# A nanobody against a bacterial glyoxalase-like protein

The target is a bacterial glyoxalase-like domain-containing protein, possibly shown here as a single domain. Its binding site spans several strands and the neighbouring loops, mixing hydrophobic patches with charged side chains. The binder is a nanobody (VHH), numbered sequentially along its chain, as is the target. All structures and outcomes here are model predictions, not experimental results.

Target sequence: MRFELDHLFVCTAPGAPEAEKLVEFGLHEGPPNRHPGQGTANRRFAFANAMIELLWVSDAHEAQSERARRTLLWERWSGREAEASPFGICLRPADSSSTEPPFPAWQYRPTYLPDPLLMYIGDAGIEEPMWVYLDFMRRSQS

Starting nanobody: QVQLQESGGGLVQPGGSLRLSCAASGTNLSINIVGWYRQAPGKERELVASIFDFPSVYYAESVEGRFTISRDNVKNTLYLQMNSLKPEDTAMYYCRDEDTGSWGQGTQVTVSS

In silico complex, binder last:
Amino acid sequence: MRFELDHLFVCTAPGAPEAEKLVEFGLHEGPPNRHPGQGTANRRFAFANAMIELLWVSDAHEAQSERARRTLLWERWSGREAEASPFGICLRPADSSSTEPPFPAWQYRPTYLPDPLLMYIGDAGIEEPMWVYLDFMRRSQS
Amino acid sequence: QVQLQESGGGLVQPGGSLRLSCAASGTNLSINIVGWYRQAPGKERELVASIFDFPSVYYAESVEGRFTISRDNVKNTLYLQMNSLKPEDTAMYYCRDEDTGSWGQGTQVTVSS
């Protein structure tokens, strides 16, 4: 496979109460993060070469802003217990070959990423997982 | 206030190695998006390597396989290990904290035979 998992996200209630179960399973919780301009925040659990992100909308106005609204993160998070899939799947290249995203996608430039980096966001509706491709990411070396 | 202090630059022969350091105060490099940029004479500043809040890292294509970015959370210090240096790597190197927009003063790397 030319692609590998960088991280998954799961939409949760604010503050991610689910994180306590992951700690009890023995997972190591890393530092939390915020996504300025996107209106989301997380709690994170790292594996060797992947991560689980527990994600929620922390600022509804930012999540519905012109820049962020096209991600449908507000709709996905809001509908997470009904019509929306609460999951996101974030892929990275498995090797150094230059690749386009493995799905139809649009380019998203969140304010928290340095230029010239961008994300590829899949065109699928909110009933499917959110597909993200991070063409600039590499597996951490030992 | 945020302060970033680079060190470790110098003159080195092609094929040599250098390790750059960026000591930080007033910010937490262990959780922020952080990176190294470089600017060669007459060129625009370019992103060289970044650490995100993910387990993965970014490297520019021109340095992949030769440079390694890392950080020491206890010392609040970002590193760039530069191996197999080439004349094209000659530049002023800066660290940046992307969350705060802060820059260091830069450290010169010169690769010359």
């Amino acid at each position: 496979m030319r692609f590998e998992l960088d991280h998954l996200f799961v939409c949760t209630a604010p503050g991610a109460p689910e994180a306590e179960k992951l700690v009890e399973f023995g997972l190591h919780e890393g530092p939390p993060n915020r996504h300025p301009g996107q209106g989301t925040a997380n709690r994170r659990f790292a594996f060797a070469n992947a991560m689980i992100e527990l994600l929620w909308v922390s600022d509804a106005h930012e999540a519905q802003s012109e820049r962020a609204r096209r991600t449908l993160l507000w709709e996905r998070w809001s509908g997470r217990e009904a019509e929306a899939s609460p999951f996101g799947i974030c892929l990275r290249p498995a090797d150094s070959s230059s690749t386009e995203p493995p799905f139809p996608a649009w380019q998203y430039r969140p304010t928290y990423l340095p230029d010239p980096l961008l994300m590829y966001i899949g065109d699928a509706g909110i009933e499917e997982p959110m597909w993200v491709y991070l063409d600039f990411m590499r597996r951490s070396q030992s | 206030q945020v302060q970033l202090q680079e060190s470790g630059g110098g003159l080195v022969q092609p094929g040599g190695s250098l390790r750059l350091s960026c000591a930080a105060s007033g910010t937490n490099l262990s959780i922020n998006i952080v990176g190294w940029y470089r600017q060669a004479p007459g060129k625009e500043r370019e992103l060289v390597a970044s650490i995100f809040d993910f387990p993965s890292v970014y490297y520019a294509e021109s340095v992949e396989g030769r440079f390694t970015i890392s950080r020491d959370n206890v010392k609040n210090t970002l590193y760039l290990q530069m191996n197999s240096l080439k004349p094209e790597d000659t530049a002023m190197y800066y660290c940046r904290d992307e969350d705060t927009g802060s820059w260091g003063q830069g450290t010169q790397v010169t690769v010359s035979s």

Each trial mutates the nanobody and is compared with the current lead, the best design up to that point.

## The CDR2 loop and CDR3

Trial 1 is P55I. The binder's Pro55 rests against target Asn49, Ala50 and Met51, and its backbone hydrogen-bonds to Ser140. With P55I, predicted binding comes out about equal to the starting design, which remains the lead. The variant's pose is too uncertain to interpret.

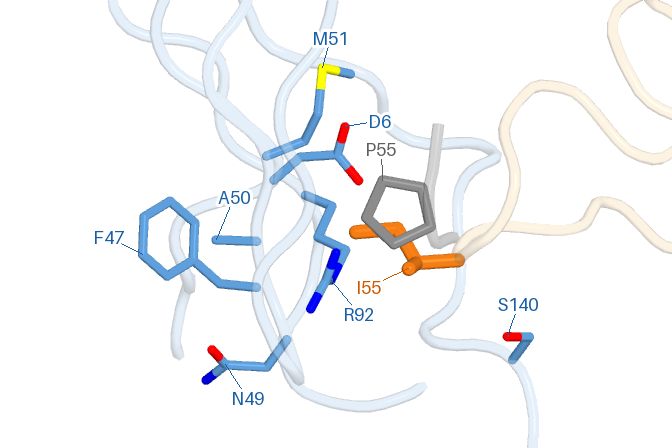
Close-up of P55I near target Asn49, Ala50, Met51 and Ser140, with the old side chain gray, the new one orange and target residues blue. In every panel, a dashed line is a polar contact in that particular model; the discussion ignores those that don't recur across predictions.

Trial 2, P55I/D99I, also replaces the binder's Asp99, which has no consistent target contact. The complex is predicted to be tighter, and this becomes the current lead. Ile55 lies against target Ala50 and Met51 with a backbone bond to Ser140, while Ile99 reaches Pro36. Binder Phe54 gains target Gly30 and Pro31, but binder Asp53 and Ser56 lose hydrogen bonds, and Asp53 now sits near the like-charged target Asp6. Since P55I alone was neutral, D99I probably contributes, perhaps only in combination.

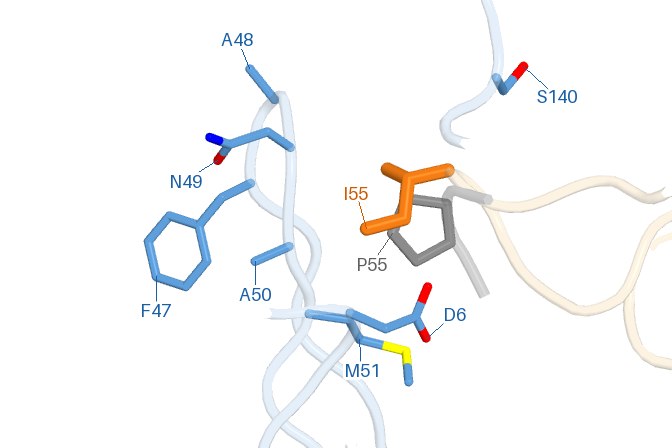
Close-up of P55I near target Ala50, Met51 and Ser140.

## CDR1 and CDR2 around target Pro31 and Arg44

Trial 3 is I31S, at an isoleucine that leans on target Pro31. Against the current lead, the variant is predicted to bind tighter, and it is carried forward. Ser31 hydrogen-bonds to the backbone of target Pro32, and its own backbone bonds to Arg44. Binder Ile99 also gains target Arg34. A small hydroxyl side chain seems to suit this exposed stretch of backbone.

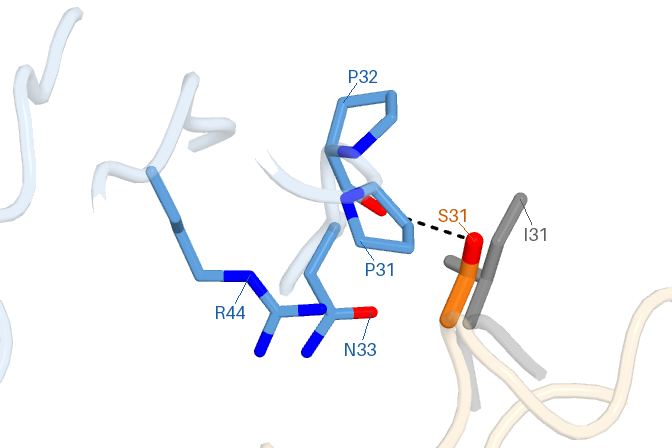
Close-up of I31S near target Pro31, Pro32 and Arg44.

Trial 4 is F54W/I99E. Phe54 covers target Gly30, Pro31, Arg44, Ala46 and Met51, and Ile99 contacts Arg34 and Pro36. The prediction is no gain and no loss, so the lead stands. Trp54 covers the same patch, and Glu99 only grazes the target. Binder Leu47 gains target Pro116, while binder Ser31 loses its hydrogen bonds and Ile33 leaves target Tyr112. The larger ring appears to find no extra surface.

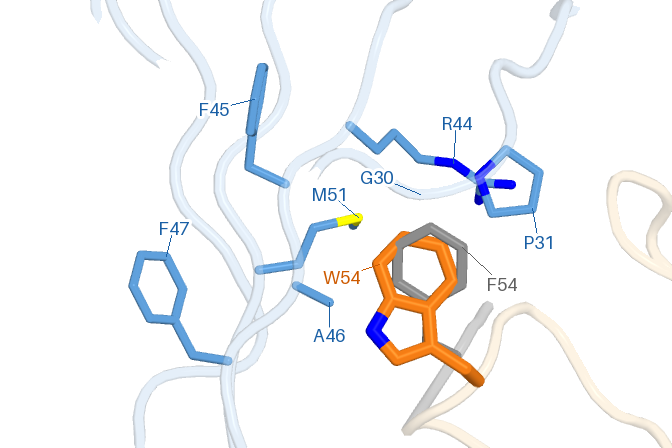
Close-up of F54W near target Gly30, Pro31, Arg44, Ala46 and Met51.

Trial 5 is D53L. Asp53 touches target Met51 and lies close to Asp6. In this binder, D53L is predicted to impair binding severely and is discarded. No reliable pose emerges, so contacts cannot explain the loss. Leucine removes the charge clash, but the position may need a polar group.

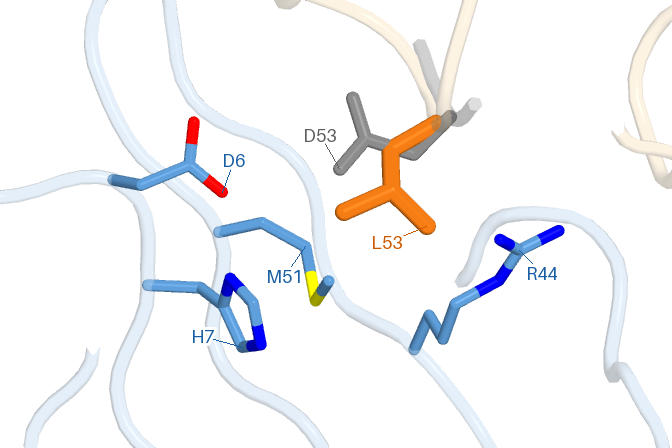
Close-up of D53L near target Asp6, His7, Arg44 and Met51.

Trial 6 is S31D/Y58F. Ser31 bonds to target Pro32 and Arg44, and Tyr58 lies against Leu117 and Phe136. The pair is predicted to reduce affinity and is not kept. Phe58 retains the tyrosine's contacts, but Asp31 merely brushes the target, and binder Ile99 loses target Arg34. The missing hydrogen bonds are a plausible cause.

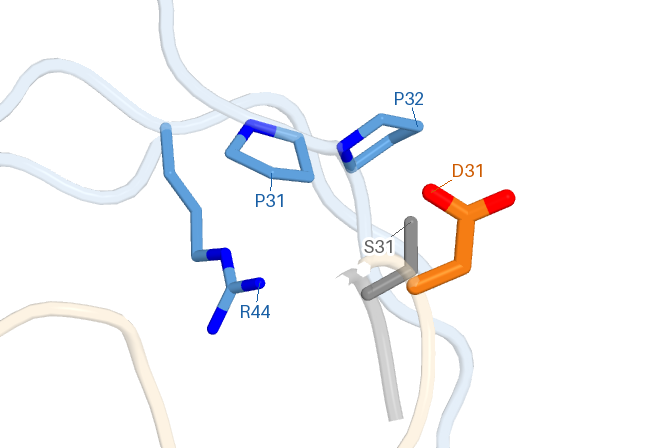
Close-up of S31D near target Pro31, Pro32 and Arg44.

Trial 7 is S31D alone, replacing the same hydrogen-bonding serine. Predicted binding comes out weaker than for the current lead, so Ser31 stays. Asp31 touches target Pro31 and forms no salt bridge with nearby Arg44. Like isoleucine, aspartate cannot donate a side-chain hydrogen bond to a backbone carbonyl, which may explain the preference for serine.

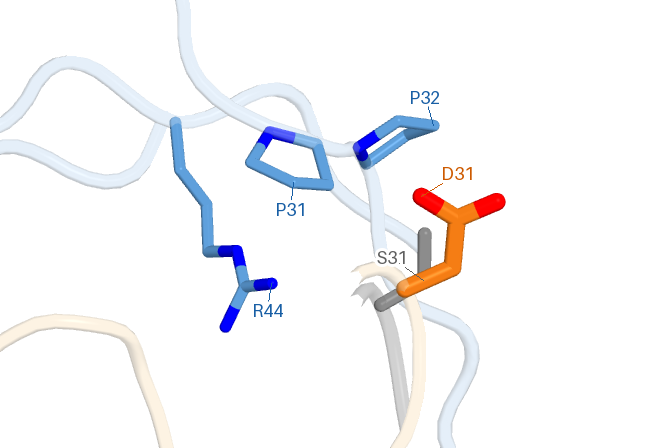
Close-up of S31D beside target Pro31, Pro32 and Arg44.

Trial 8 is S30A, at a serine that only skims target Pro31 and Arg44. The complex is likely tighter in the model, and S30A joins the lead. Ala30 is just as marginally engaged, so the contacts do not explain the gain.

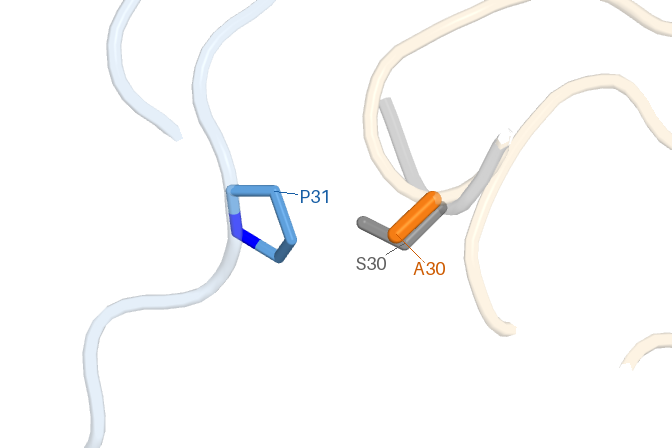
Close-up of S30A near target Pro31.

Trial 9 is D53N/F54E. Asp53 sits near target Asp6, and Phe54 covers the patch around Pro31 and Ala46. The variant is predicted to bind tighter and becomes the current lead. Asn53 contacts target Met51, as does binder Ile55, while Glu54 keeps only Ala46. Asparagine plausibly relieves repulsion while staying polar, unlike leucine, but neither mutation is tested alone.

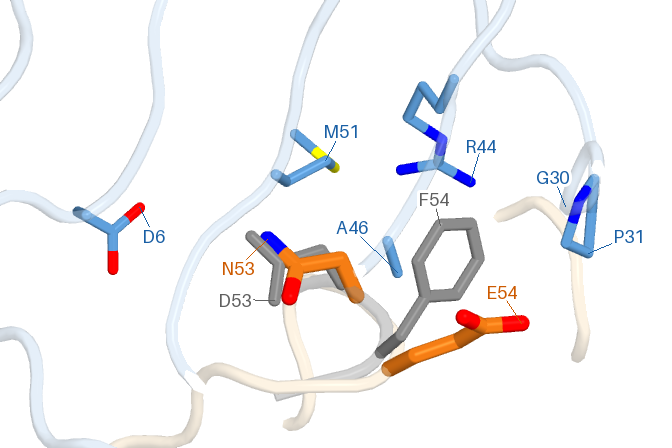
Close-up of D53N and F54E near target Asp6, Pro31, Arg44, Ala46 and Met51.

## CDR2 near the target's C-terminus, with neighbouring loops

Trial 10 is A30G/I55V/I99D. In the current lead, Ala30 touches target Pro31, Ile55 meets Ala50, Met51 and Ser140, and Ile99 contacts Arg34 and Pro36. The variant is predicted to bind worse and is dropped. Gly30 makes a backbone bond to target Arg44, Val55 trades Met51 for Asn49, and Asp99 loses Arg34. All three side chains shrink, and lost packing may be responsible.

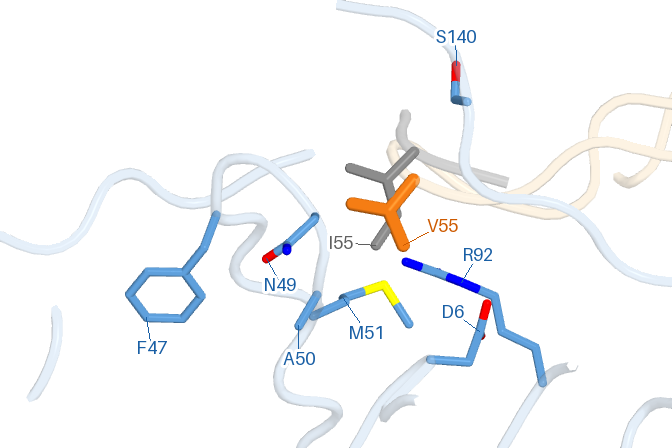
Close-up of I55V near target Asn49, Ala50, Met51 and Ser140.

Trial 11 is I55G, removing the side chain that meets target Ala50 and Met51. This is predicted to impair binding, so Ile55 stays. Gly55 keeps only the backbone bond to target Ser140. Proline and isoleucine both supply a nonpolar surface here, whereas glycine offers none and may also loosen the loop.

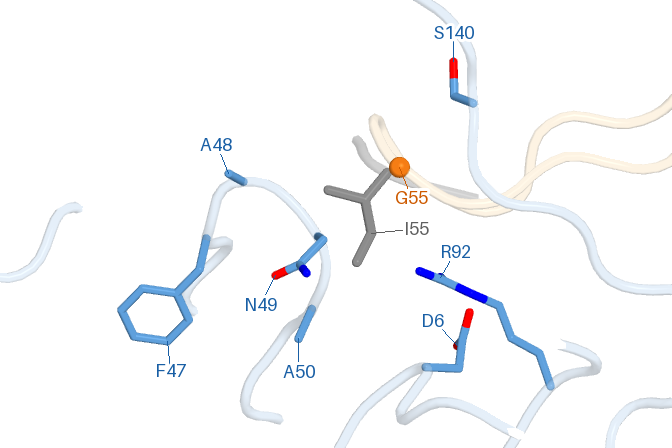
Close-up of I55G near target Asn49, Ala50 and Ser140.

Trial 12 is E54R/S56P/E98P. Glu54 touches target Ala46, Ser56 bonds to Asp6 and contacts Met137, and Glu98 rests on Pro114. The set is predicted to reduce affinity sharply and is discarded. The binder shifts: Arg54 and Pro56 make no lasting contact, and Pro98 meets target Tyr112. Binder Ile33, Leu47 and Phe52 each lose a hydrophobic partner. Proline cannot replace serine's hydroxyl and may distort either loop, but no single mutation can be blamed.

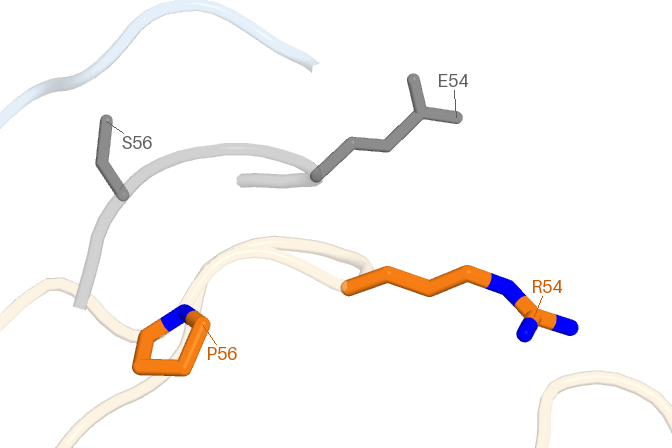
Close-up of S56P and E54R, with the earlier binder superimposed on the variant and no target residues drawn.

## The target's Asn33 loop and the Tyr112 region

Trial 13 is I99D, at the isoleucine contacting target Arg34 and Pro36. Predicted binding comes out weaker than for the current lead, which is retained. Asp99 only brushes target Asn33, Arg34 and Pro36. Its short, charged side chain seems to engage this loop poorly, which may account for some of the loss in trial 10.

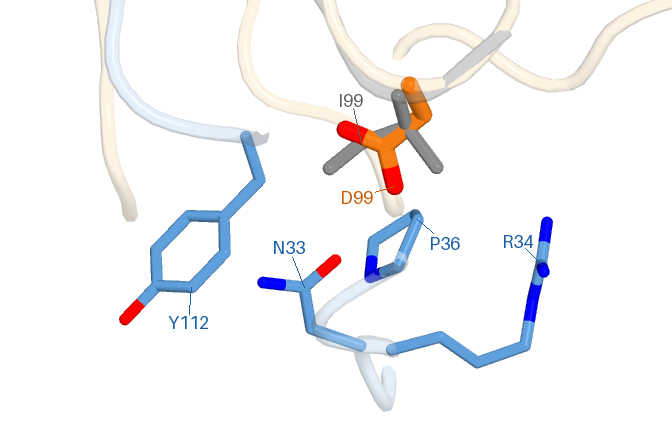
Close-up of I99D near target Asn33, Arg34, Pro36 and Tyr112.

Trial 14 is I33F, at an isoleucine touching target Tyr112 and Pro114. The modelled complex is likely no different in strength, and the lead is unchanged. Phe33 keeps Tyr112 but loses Pro114, so the ring alone seems to add little.

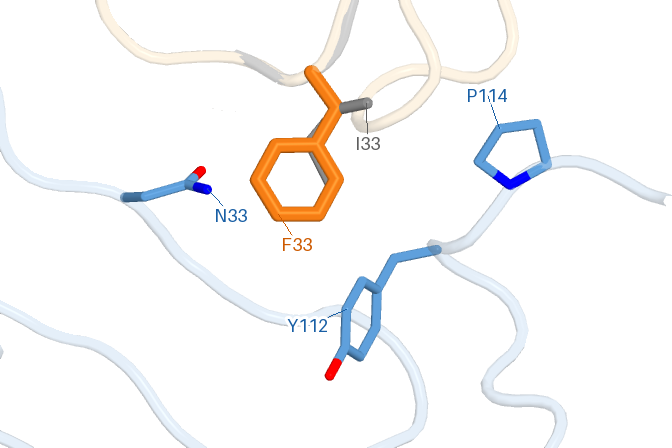
Close-up of I33F near target Asn33, Tyr112 and Pro114.

Trial 15 is I99Q, again replacing the contact with target Arg34 and Pro36. Variant and lead are predicted to bind about the same, and Ile99 stays. Gln99 hydrogen-bonds to target Asn33 and the backbone of Arg34, apparently offsetting the lost packing.

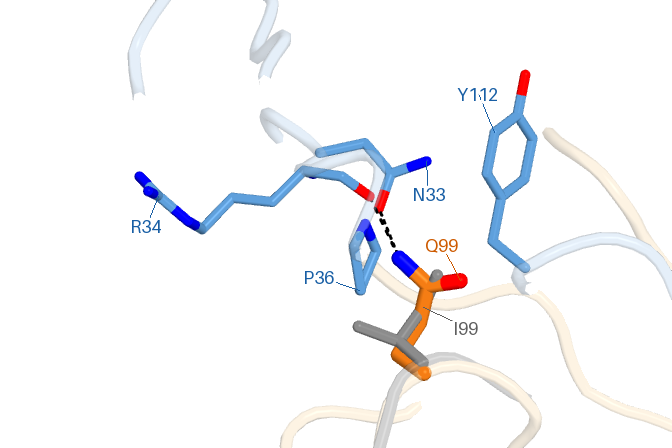
Close-up of I99Q near target Asn33, Arg34, Pro36 and Tyr112.

Trial 16 is N32T/I33F/G101K. Asn32 grazes target Asn33, Ile33 touches Tyr112 and Pro114, and Gly101 has no regular partner. The variant is predicted to bind better and becomes the current lead. The Thr32 backbone bonds to target Asn33, Phe33 meets Asn33, His35 and Tyr112, and Lys101 bonds to the backbone of Thr111. The backbone bond to target Arg44 passes from binder Ser31 to Ala30. Because I33F alone was neutral, the gain probably needs at least one of the other mutations.

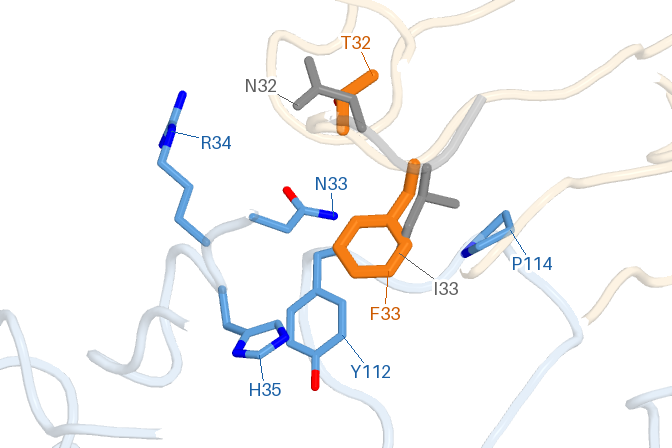
Close-up of I33F and N32T near target Asn33, His35 and Tyr112.

Trial 17 is F52I/E98L/I99L. Phe52 contacts target Leu113, Pro114, Leu117, Phe136 and Met137, Glu98 touches Pro114, and Ile99 meets Arg34 and Pro36. Together the mutations are predicted to impair binding greatly, and they are discarded. Ile52 retains only target Phe136 and Met137. Both leucines keep the earlier contacts, with Leu99 adding Tyr112, but binder Lys101 loses its hydrogen bond. Underfilling the hydrophobic patch is a likely cause, though F52I is not tested alone.

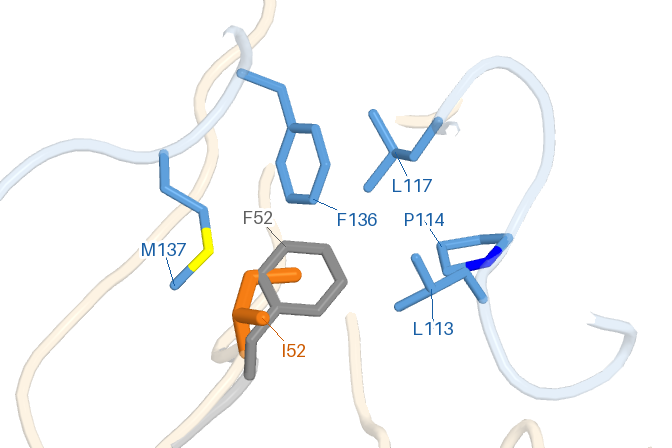
Close-up of F52I near target Leu113, Pro114, Leu117, Phe136 and Met137.

## The whole interface

The best design comes from trial 16 and carries S30A/I31S/N32T/I33F/D53N/F54E/P55I/D99I/G101K. It is predicted to bind far better than the start, with a confidently modelled interface.

Final nanobody: QVQLQESGGGLVQPGGSLRLSCAASGTNLASTFVGWYRQAPGKERELVASIFNEISVYYAESVEGRFTISRDNVKNTLYLQMNSLKPEDTAMYYCRDEITKSWGQGTQVTVSS

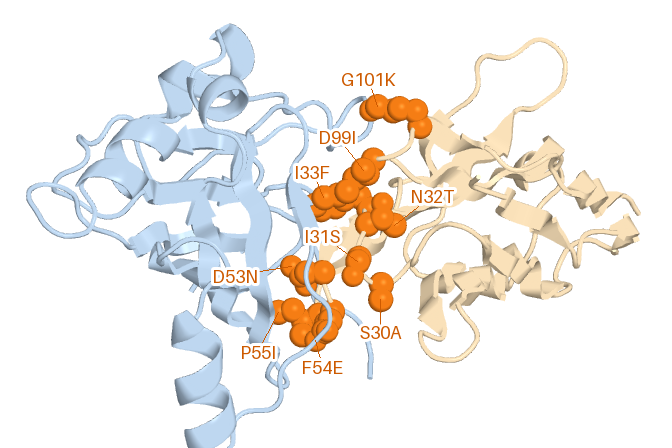
The final complex, with the target pale blue, the binder pale orange and side chains that differ from the start as orange spheres.

The predictions favor a hydrophobic core in which binder Phe52, flanked by Leu47 and Tyr58, covers the target patch around Pro114, Leu117, Phe136 and Met137. Beside it, binder Asn53 and Ser56 hydrogen-bond to target Asp6, and a nonpolar side chain at binder position 55 meets Ala50 and Met51. The backbones of binder Ile55 and Val57 pair with target Ser140 and Arg138, and binder Glu64 forms a salt bridge to Arg138. Binder position 54 need not be aromatic, at least alongside Asn53.

At the rim, the predictions favor binder Ala30, a small hydrogen-bond donor at 31, and isoleucine or glutamine at 99. Thr32, Phe33 and Lys101 are supported as a set. The predictions disfavor aspartate at binder positions 31 and 99, leucine at 53 and glycine at 55. On evidence from combined mutations only, they also warn against shrinking Phe52 or putting proline at 56 or 98.